Mutating a minibinder against a Streptomyces ricin B lectin domain protein

A phenylalanine on one of the target's β-strands was the landmark of this site, with a leucine and an isoleucine of the binder resting against it. The target was a ricin B lectin domain-containing protein from Streptomyces (the sequence may cover only part of it), and the binder was a helical minibinder of 71 residues. All structures and binding effects here were model predictions, and experiments might show something different.

Target: MSRSIRAALATAAGLTALVGGTATAHAAPVASAPALAKLQAAHSGKCLTTTNGSFNNGANAAQSTCVDGLDNQVFELAPAGDGTFEIRAKHSGKCLEVRGGGTKAGDNVWQWWCGEGDHQRWRFRLVEVAKELFELRPEHAPNQCLDVYDSQTADGANVTQFTCNGGDNQRWRILPVAG

Starting binder: MTPEEQADELEEQAKKLSPEARELVELLVEGIRDFPDLKTPLGRIRRYLRKNEGFTEEELEEFVREYERRR

Folding the sequences together gives this model.
Amino acid sequence: MSRSIRAALATAAGLTALVGGTATAHAAPVASAPALAKLQAAHSGKCLTTTNGSFNNGANAAQSTCVDGLDNQVFELAPAGDGTFEIRAKHSGKCLEVRGGGTKAGDNVWQWWCGEGDHQRWRFRLVEVAKELFELRPEHAPNQCLDVYDSQTADGANVTQFTCNGGDNQRWRILPVAG
Amino acid sequence: MTPEEQADELEEQAKKLSPEARELVELLVEGIRDFPDLKTPLGRIRRYLRKNEGFTEEELEEFVREYERRR
Repeated sequence: MSRSIRAALATAAGLTALVGGTATAHAAPVASAPALAKLQAAHSGKCLTTTNGSFNNGANAAQSTCVDGLDNQVFELAPAGDGTFEIRAKHSGKCLEVRGGGTKAGDNVWQWWCGEGDHQRWRFRLVEVAKELFELRPEHAPNQCLDVYDSQTADGANVTQFTCNGGDNQRWRILPVAG
Repeated sequence: MTPEEQADELEEQAKKLSPEARELVELLVEGIRDFPDLKTPLGRIRRYLRKNEGFTEEELEEFVREYERRR
């Protein structure tokens, strides 16, 4: 058992904070790089984007033309338990959420600092295997889907939750991004 | 549907995907299986160790085994 694991166990038992060392050598190969991806709306071919690359809580989510290397279109898909994920904006480290935990169709989606609410947890459902398309359902309102409002195709079109209806504006391709 | 059933379904569906999409879905499946309970203290400690201390997945598995052995 490595010294790092022993120190981590002491922390879990409520003992003194860990010594800051993590230099351990383990031979096992790891395919555990974060799942970084763009989220492309099927109807428009455009990407989920945090408006203006803002770092602020409340910065809006919209669609925009997909641009390689644009970090405000890249999200980390981080496990959040119970089969759900946080969708973390790479540029800001903030979580995609439904504003205020609202449960109504049309309630807005934006970024906010990550917390423990189910409105920041997303269930990924592969619904069109041949086209590799997912529904993204917020855990607090599981009949809702991440939705490009009114099926708009323009850059800047808003993203909200909306009642899942099978539309292509609620279906997303997950485009891996190398870290 | 349980997280295990979700993971099994996604893994089966992944066999029909392009190689790049399959690799992504397999990472999602690993995330579902490896972090079943992030609402508990153990689950949060695992996440802290991965994100803030640079623990590899193997080191995290060893940590969990040792933690559960000690209860």

At the outset, the binder's second helix lay across target Leu77, Phe85, Ile174 and Pro176. Its first helix and the following loop reached target Gly83, Arg123, Leu126, Val129 and Glu132, while its third and fourth helices met the target's N-terminal helix. Each design was made from the best one so far, the incumbent, and compared with it.

The first design combined Ser18→Tyr and Glu62→Trp, and predicted binding was sharply reduced. Loop residue Ser18 had hydrogen-bonded to target Glu132 through both backbone and side chain, and Glu62 in the fourth helix had rested on target Ile5. Either bulky ring might have been hard to accommodate, but the model could not place this variant reliably, so the cause stayed open.

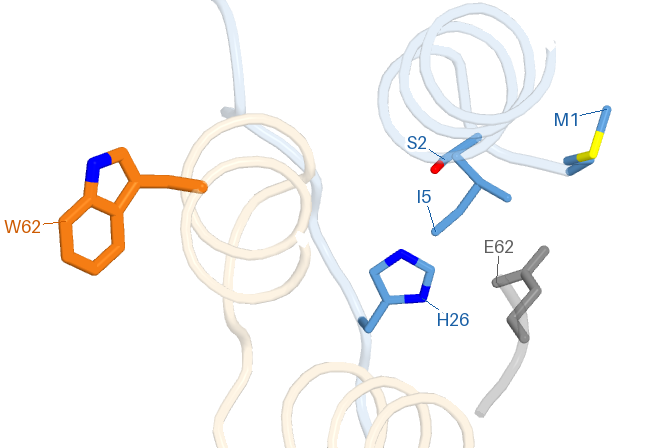
Glu62→Trp overlaid on the earlier pose near target Met1, Ser2, Ile5 and His26, with the old side chain gray, the new one orange and target residues blue. Here and below, any dashes link polar atoms that lie close in one sampled model; a bond that most other predictions lack is treated as absent in the text.

With Leu28→Phe and Phe63→Tyr, the modelled interface deteriorated. In the second helix, Phe28 kept leucine's contacts with target Leu77 and Phe85 and added Phe124, Phe134 and Ile174. In the fourth, Tyr63 held target Leu9 and Ala12 but lost Ala8, and binder Ile45, Leu49 and Tyr67 also lost contacts with that target helix. Those losses may have outweighed the gain, though neither mutation was tested alone.

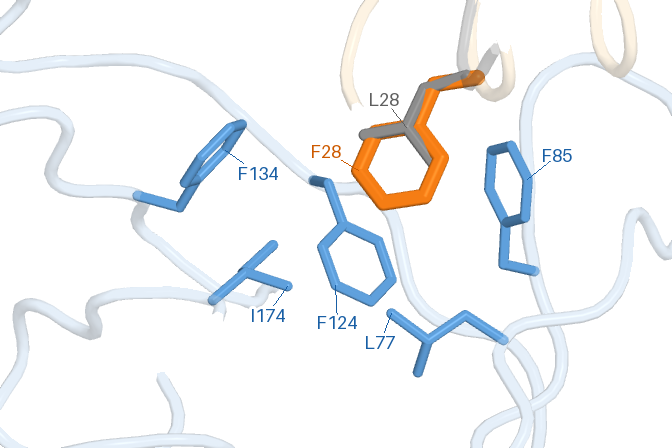
Leu28→Phe among target Leu77, Phe85, Phe124, Phe134 and Ile174.

Glu20→Ile left predicted binding about unchanged. This second-helix glutamate had only grazed target Pro176, and isoleucine packed against it properly, while binder Glu66 lost target Leu9. The added nonpolar contact brought no net benefit, and the starting binder remained the incumbent.

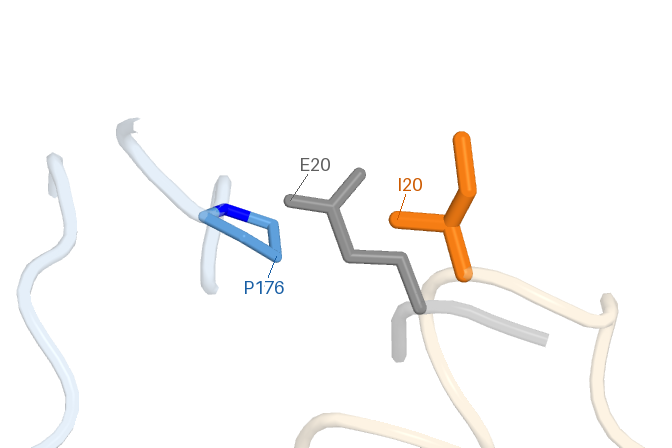
Glu20→Ile beside target Pro176.

Glu57→Leu scored level with the incumbent. Neither side chain at this fourth-helix position made lasting contact with the target. The binder shifted, gaining contacts at target Pro79 and Asp82 and shedding some along the N-terminal helix, apparently an even trade.

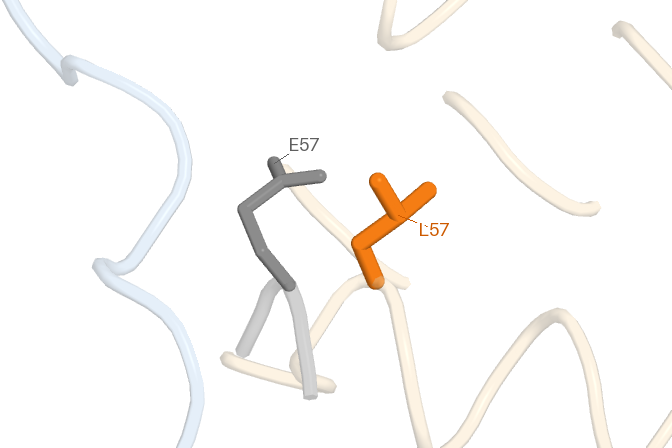
Glu57→Leu, with the old binder overlaid on the new pose and no target residue close enough to draw.

Leu24→Asn made the binder less likely to bind, by the model. Leucine in the second helix had covered target Ile174 and Pro176. Asparagine still touched both and added a hydrogen bond to the Ile174 backbone, but that probably did not repay the cost of taking an amide out of water and setting it on a nonpolar patch.

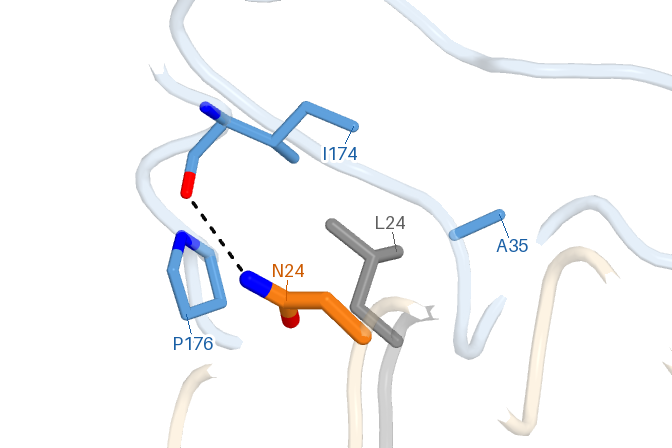
Leu24→Asn near target Ala35, Ile174 and Pro176.

Leu27→Gln improved predicted binding and became the incumbent. Leucine, also in the second helix, had scarcely reached target Ala35. Glutamine packed on it and hydrogen-bonded to the backbone of target Ala33. An amide likely suited this spot because it gained a polar partner with little nonpolar packing to give up. An unfavorable approach of binder Arg47 to target Arg88 also disappeared.

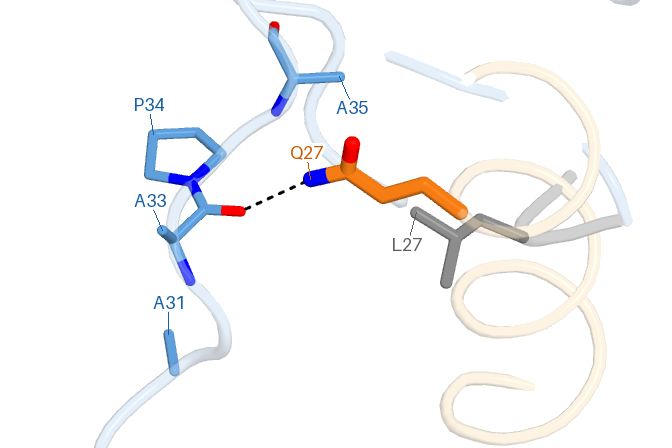
Leu27→Gln alongside target Ala31, Ala33, Pro34 and Ala35.

Lys51→Arg made no real difference to the modelled interface. In the new incumbent this third-helix lysine had no stable partner, and arginine kept the same charge while merely brushing target Pro29. Lysine was retained.

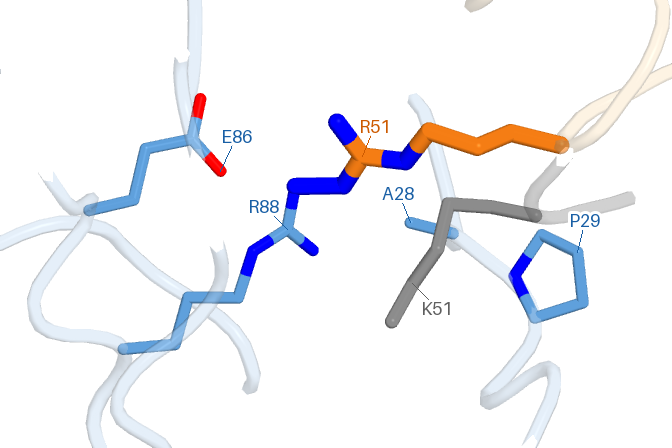
Lys51→Arg near target Pro29, Glu86 and Arg88, with the old binder overlaid on the new pose.

After Leu49→Tyr, predicted binding stayed much the same. Both side chains packed from the third helix onto target Ala8, so the ring found no new partner. The binder resettled, its Lys39 forming a salt bridge with target Asp82 and its Glu66 leaving target Ile5, and the mutation was not kept.

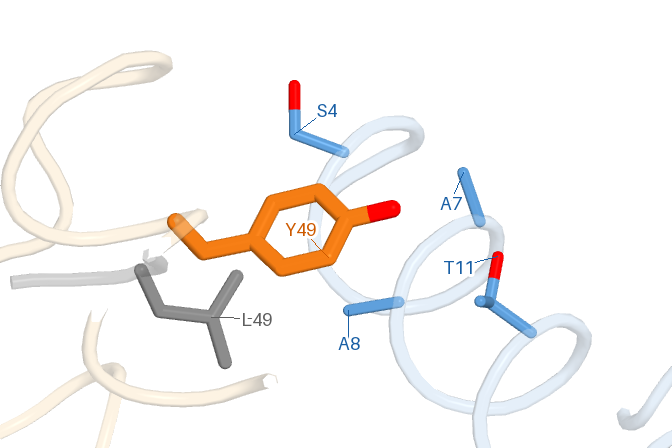
Leu49→Tyr by target Ser4, Ala7, Ala8 and Thr11, with the old binder overlaid on the new pose.

The design with Gln13→His and Lys51→Gln scored below the incumbent. Histidine in the first helix preserved the packing on target Leu126 and Val129 but lost glutamine's hydrogen bond to the Leu126 backbone. Position 51 had no consistent contact before or after. The missing bond was therefore the likelier cause, although the paired mutations and a shifted pose left that unproven.

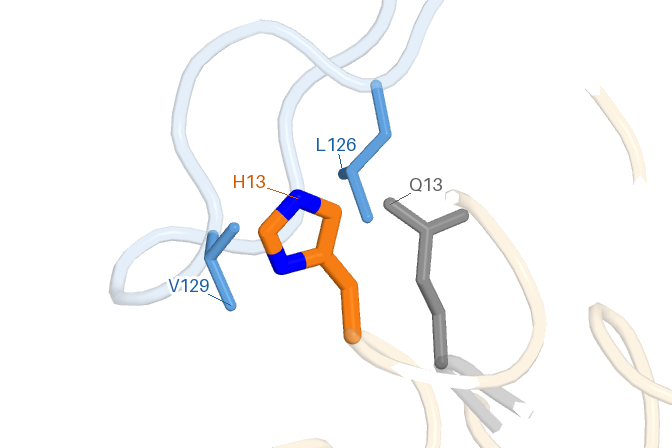
Gln13→His against target Leu126 and Val129.

Gln6→Arg greatly reduced predicted binding. From the first helix, glutamine had packed on target Gly83 and hydrogen-bonded to both its backbone and target Arg123. Arginine lost all this and put a positive charge beside Arg123. Repulsion plausibly drove the accompanying shift, in which binder Gln13 and Gln27 also lost their bonds to the target backbone.

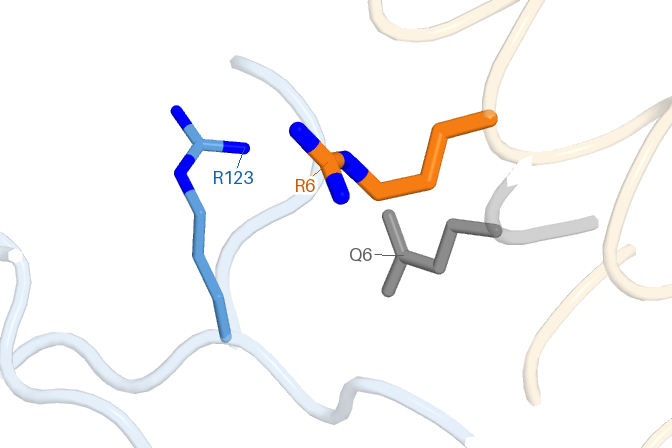
Gln6→Arg next to target Arg123, with the old binder overlaid on the new pose.

When Leu24→Asn was paired with Phe55→Tyr, the modelled interface deteriorated badly. Asn24 again bonded to the target Ile174 backbone, but now packed only on Pro176. Loop residue Tyr55 gained a bond to the target Ser4 backbone and lost phenylalanine's contact with Ile5, while binder Gln27 let go of target Ala33. Asn24 had already been unfavorable alone, but in an earlier incumbent, so tyrosine's share was uncertain.

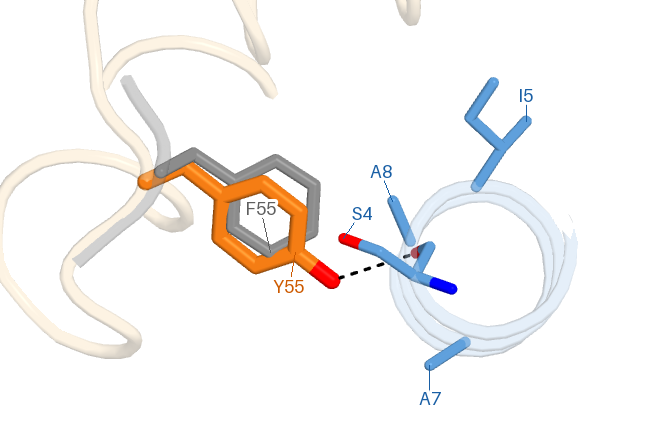
Phe55→Tyr near target Ser4, Ile5, Ala7 and Ala8.

Leu28→Glu scored far below the incumbent. Leucine had sat on target Leu77 and Phe85, and the variant yielded no dependable pose. Burying a carboxylate against such hydrophobic residues is costly, which was the most plausible explanation.

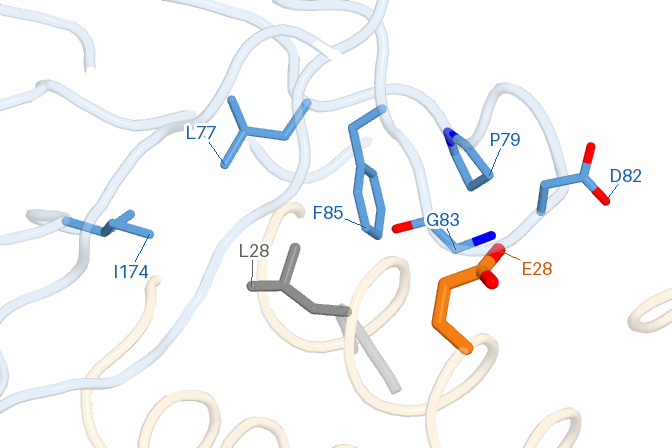
Leu28→Glu overlaid on the earlier pose, near target Leu77, Pro79, Phe85 and Ile174.

Ala21→Leu together with Leu38→Asn improved predicted binding, and both were carried forward. In the second helix, alanine had hardly touched target Glu132, whereas leucine packed on it and on Ile174. Loop residue Leu38 had only skimmed target Ala80 and Gly81, whereas asparagine packed on Gly81 and hydrogen-bonded to Asp82. Each seemed a better match for its surroundings, but the pose also moved, and the credit could not be divided.

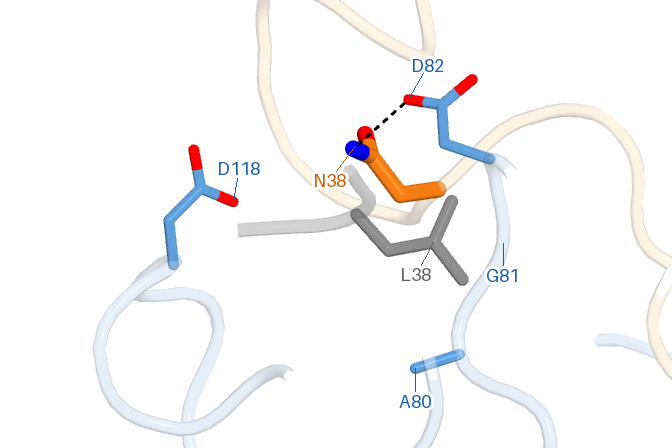
Leu38→Asn by target Ala80, Gly81 and Asp82, with the old binder overlaid on the new pose.

Phe35→Leu with Lys39→Asp, in the same binder loop, left the design about as likely to bind, by the model. Leu35 kept the contact with target Pro79 and the backbone bond to Asp82, exchanging target Ala27 for Ala80 and Gly81. Lys39 had been only marginally near target His26 and Glu116, and aspartate found no partner. Little seemed to be lost, and the incumbent stood.

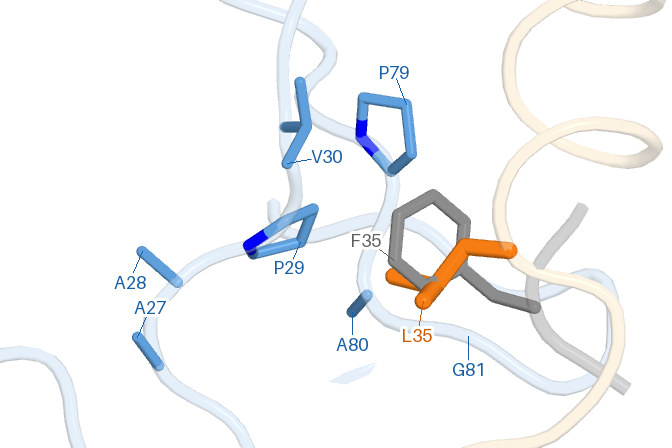
Phe35→Leu near target Ala27, Pro79, Ala80 and Gly81.

Under Gln13→Arg and Leu17→Arg, predicted binding was severely reduced. Gln13 had bonded to the target Leu126 backbone and packed on Leu126 and Val129, while loop residue Leu17 lay on Leu126 and Glu132. Two long, charged side chains may have suited this largely nonpolar ridge poorly, but no trustworthy pose emerged to show what either did.

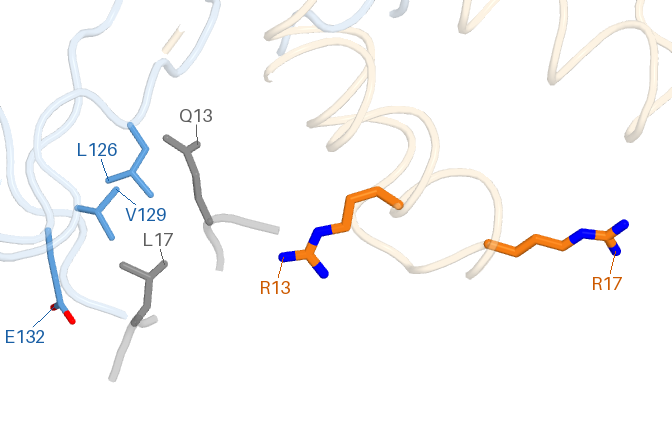
Gln13→Arg and Leu17→Arg overlaid on the earlier pose, by target Leu126, Val129 and Glu132.

Leu49→Gln with Phe63→Leu scored about the same as the incumbent and was set aside. Gln49 gave up target Ala8 for glancing contact with Ala13 and Pro29, and Leu63 lost phenylalanine's packing on target Ala8, Leu9 and Ala12 as the binder shifted. The contacts did not explain why this cost so little.

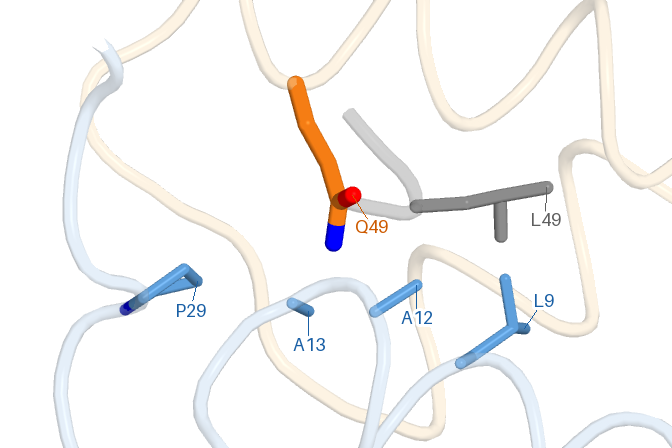
Leu49→Gln near target Leu9, Ala12, Ala13 and Pro29, with the old binder overlaid on the new pose.

Arg47→Leu improved the modelled interface, giving a new incumbent. The third-helix arginine had no regular partner by then, whereas leucine packed on target Ala80. In the adjusted pose, binder Asn38 reached target Arg121, binder Tyr48 met target Leu18, and binder Phe55 regained target Ser4. Replacing an idle charge with a compact nonpolar group may have let this side seat better.

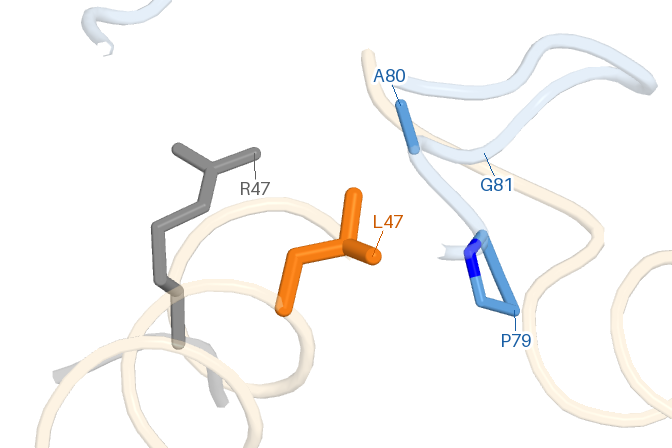
Arg47→Leu beside target Pro79, Ala80 and Gly81, with the old binder overlaid on the new pose.

Leu21→Ile left predicted binding essentially unchanged, so leucine stayed. Isoleucine kept target Glu132 and traded Ile174 for Pro176, while binder Leu24 picked up target Ala35. Either aliphatic shape appeared to serve here.

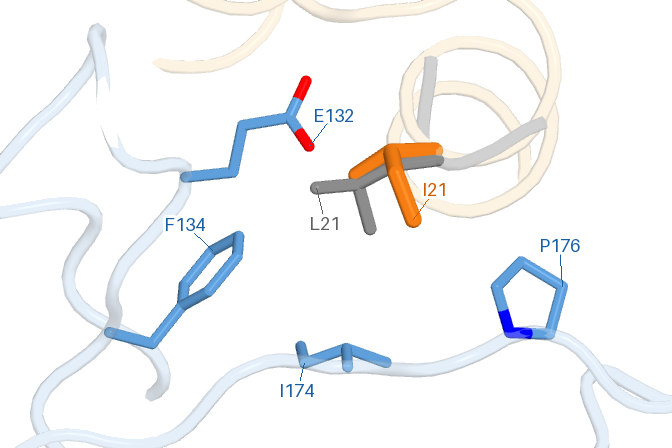
Leu21→Ile among target Glu132, Phe134, Ile174 and Pro176.

The best design overall carried Ala21→Leu, Leu27→Gln, Leu38→Asn and Arg47→Leu. It scored far above the starting binder, and its interface was predicted with confidence.

Final binder: MTPEEQADELEEQAKKLSPELRELVEQLVEGIRDFPDNKTPLGRIRLYLRKNEGFTEEELEEFVREYERRR

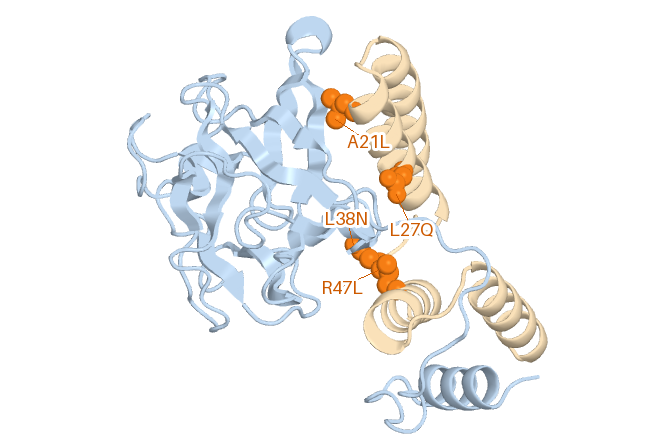
The final complex, with the target pale blue, the binder pale orange and the side chains that differ from the start as orange spheres.

Taken together, the predictions favored a hydrophobic center: binder Leu28 on target Leu77 and Phe85, Leu24 on target Ile174 and Pro176, and leucine or isoleucine at 21 beside them. Binder Leu47 added useful packing on target Ala80. Around that center they favored neutral polar side chains with definite partners: binder Gln6 for target Gly83 and Arg123, Gln27 for the target Ala33 backbone, and, on evidence from paired mutations, Gln13 for the target Leu126 backbone and Asn38 for the target loop at Ala80 and Gly81. Binder Leu17 and Ser18 met target Glu132, though neither was tested alone. Binder positions 20, 49, 51 and 57 tolerated the single mutations tried.

The predictions argued against a positive charge facing target Arg123, an acid at binder position 28 and an amide at 24, and more tentatively against arginines along the target's Leu126 ridge. A new hydrogen bond looked worthwhile where it replaced a marginal contact, but not where it displaced good hydrophobic packing.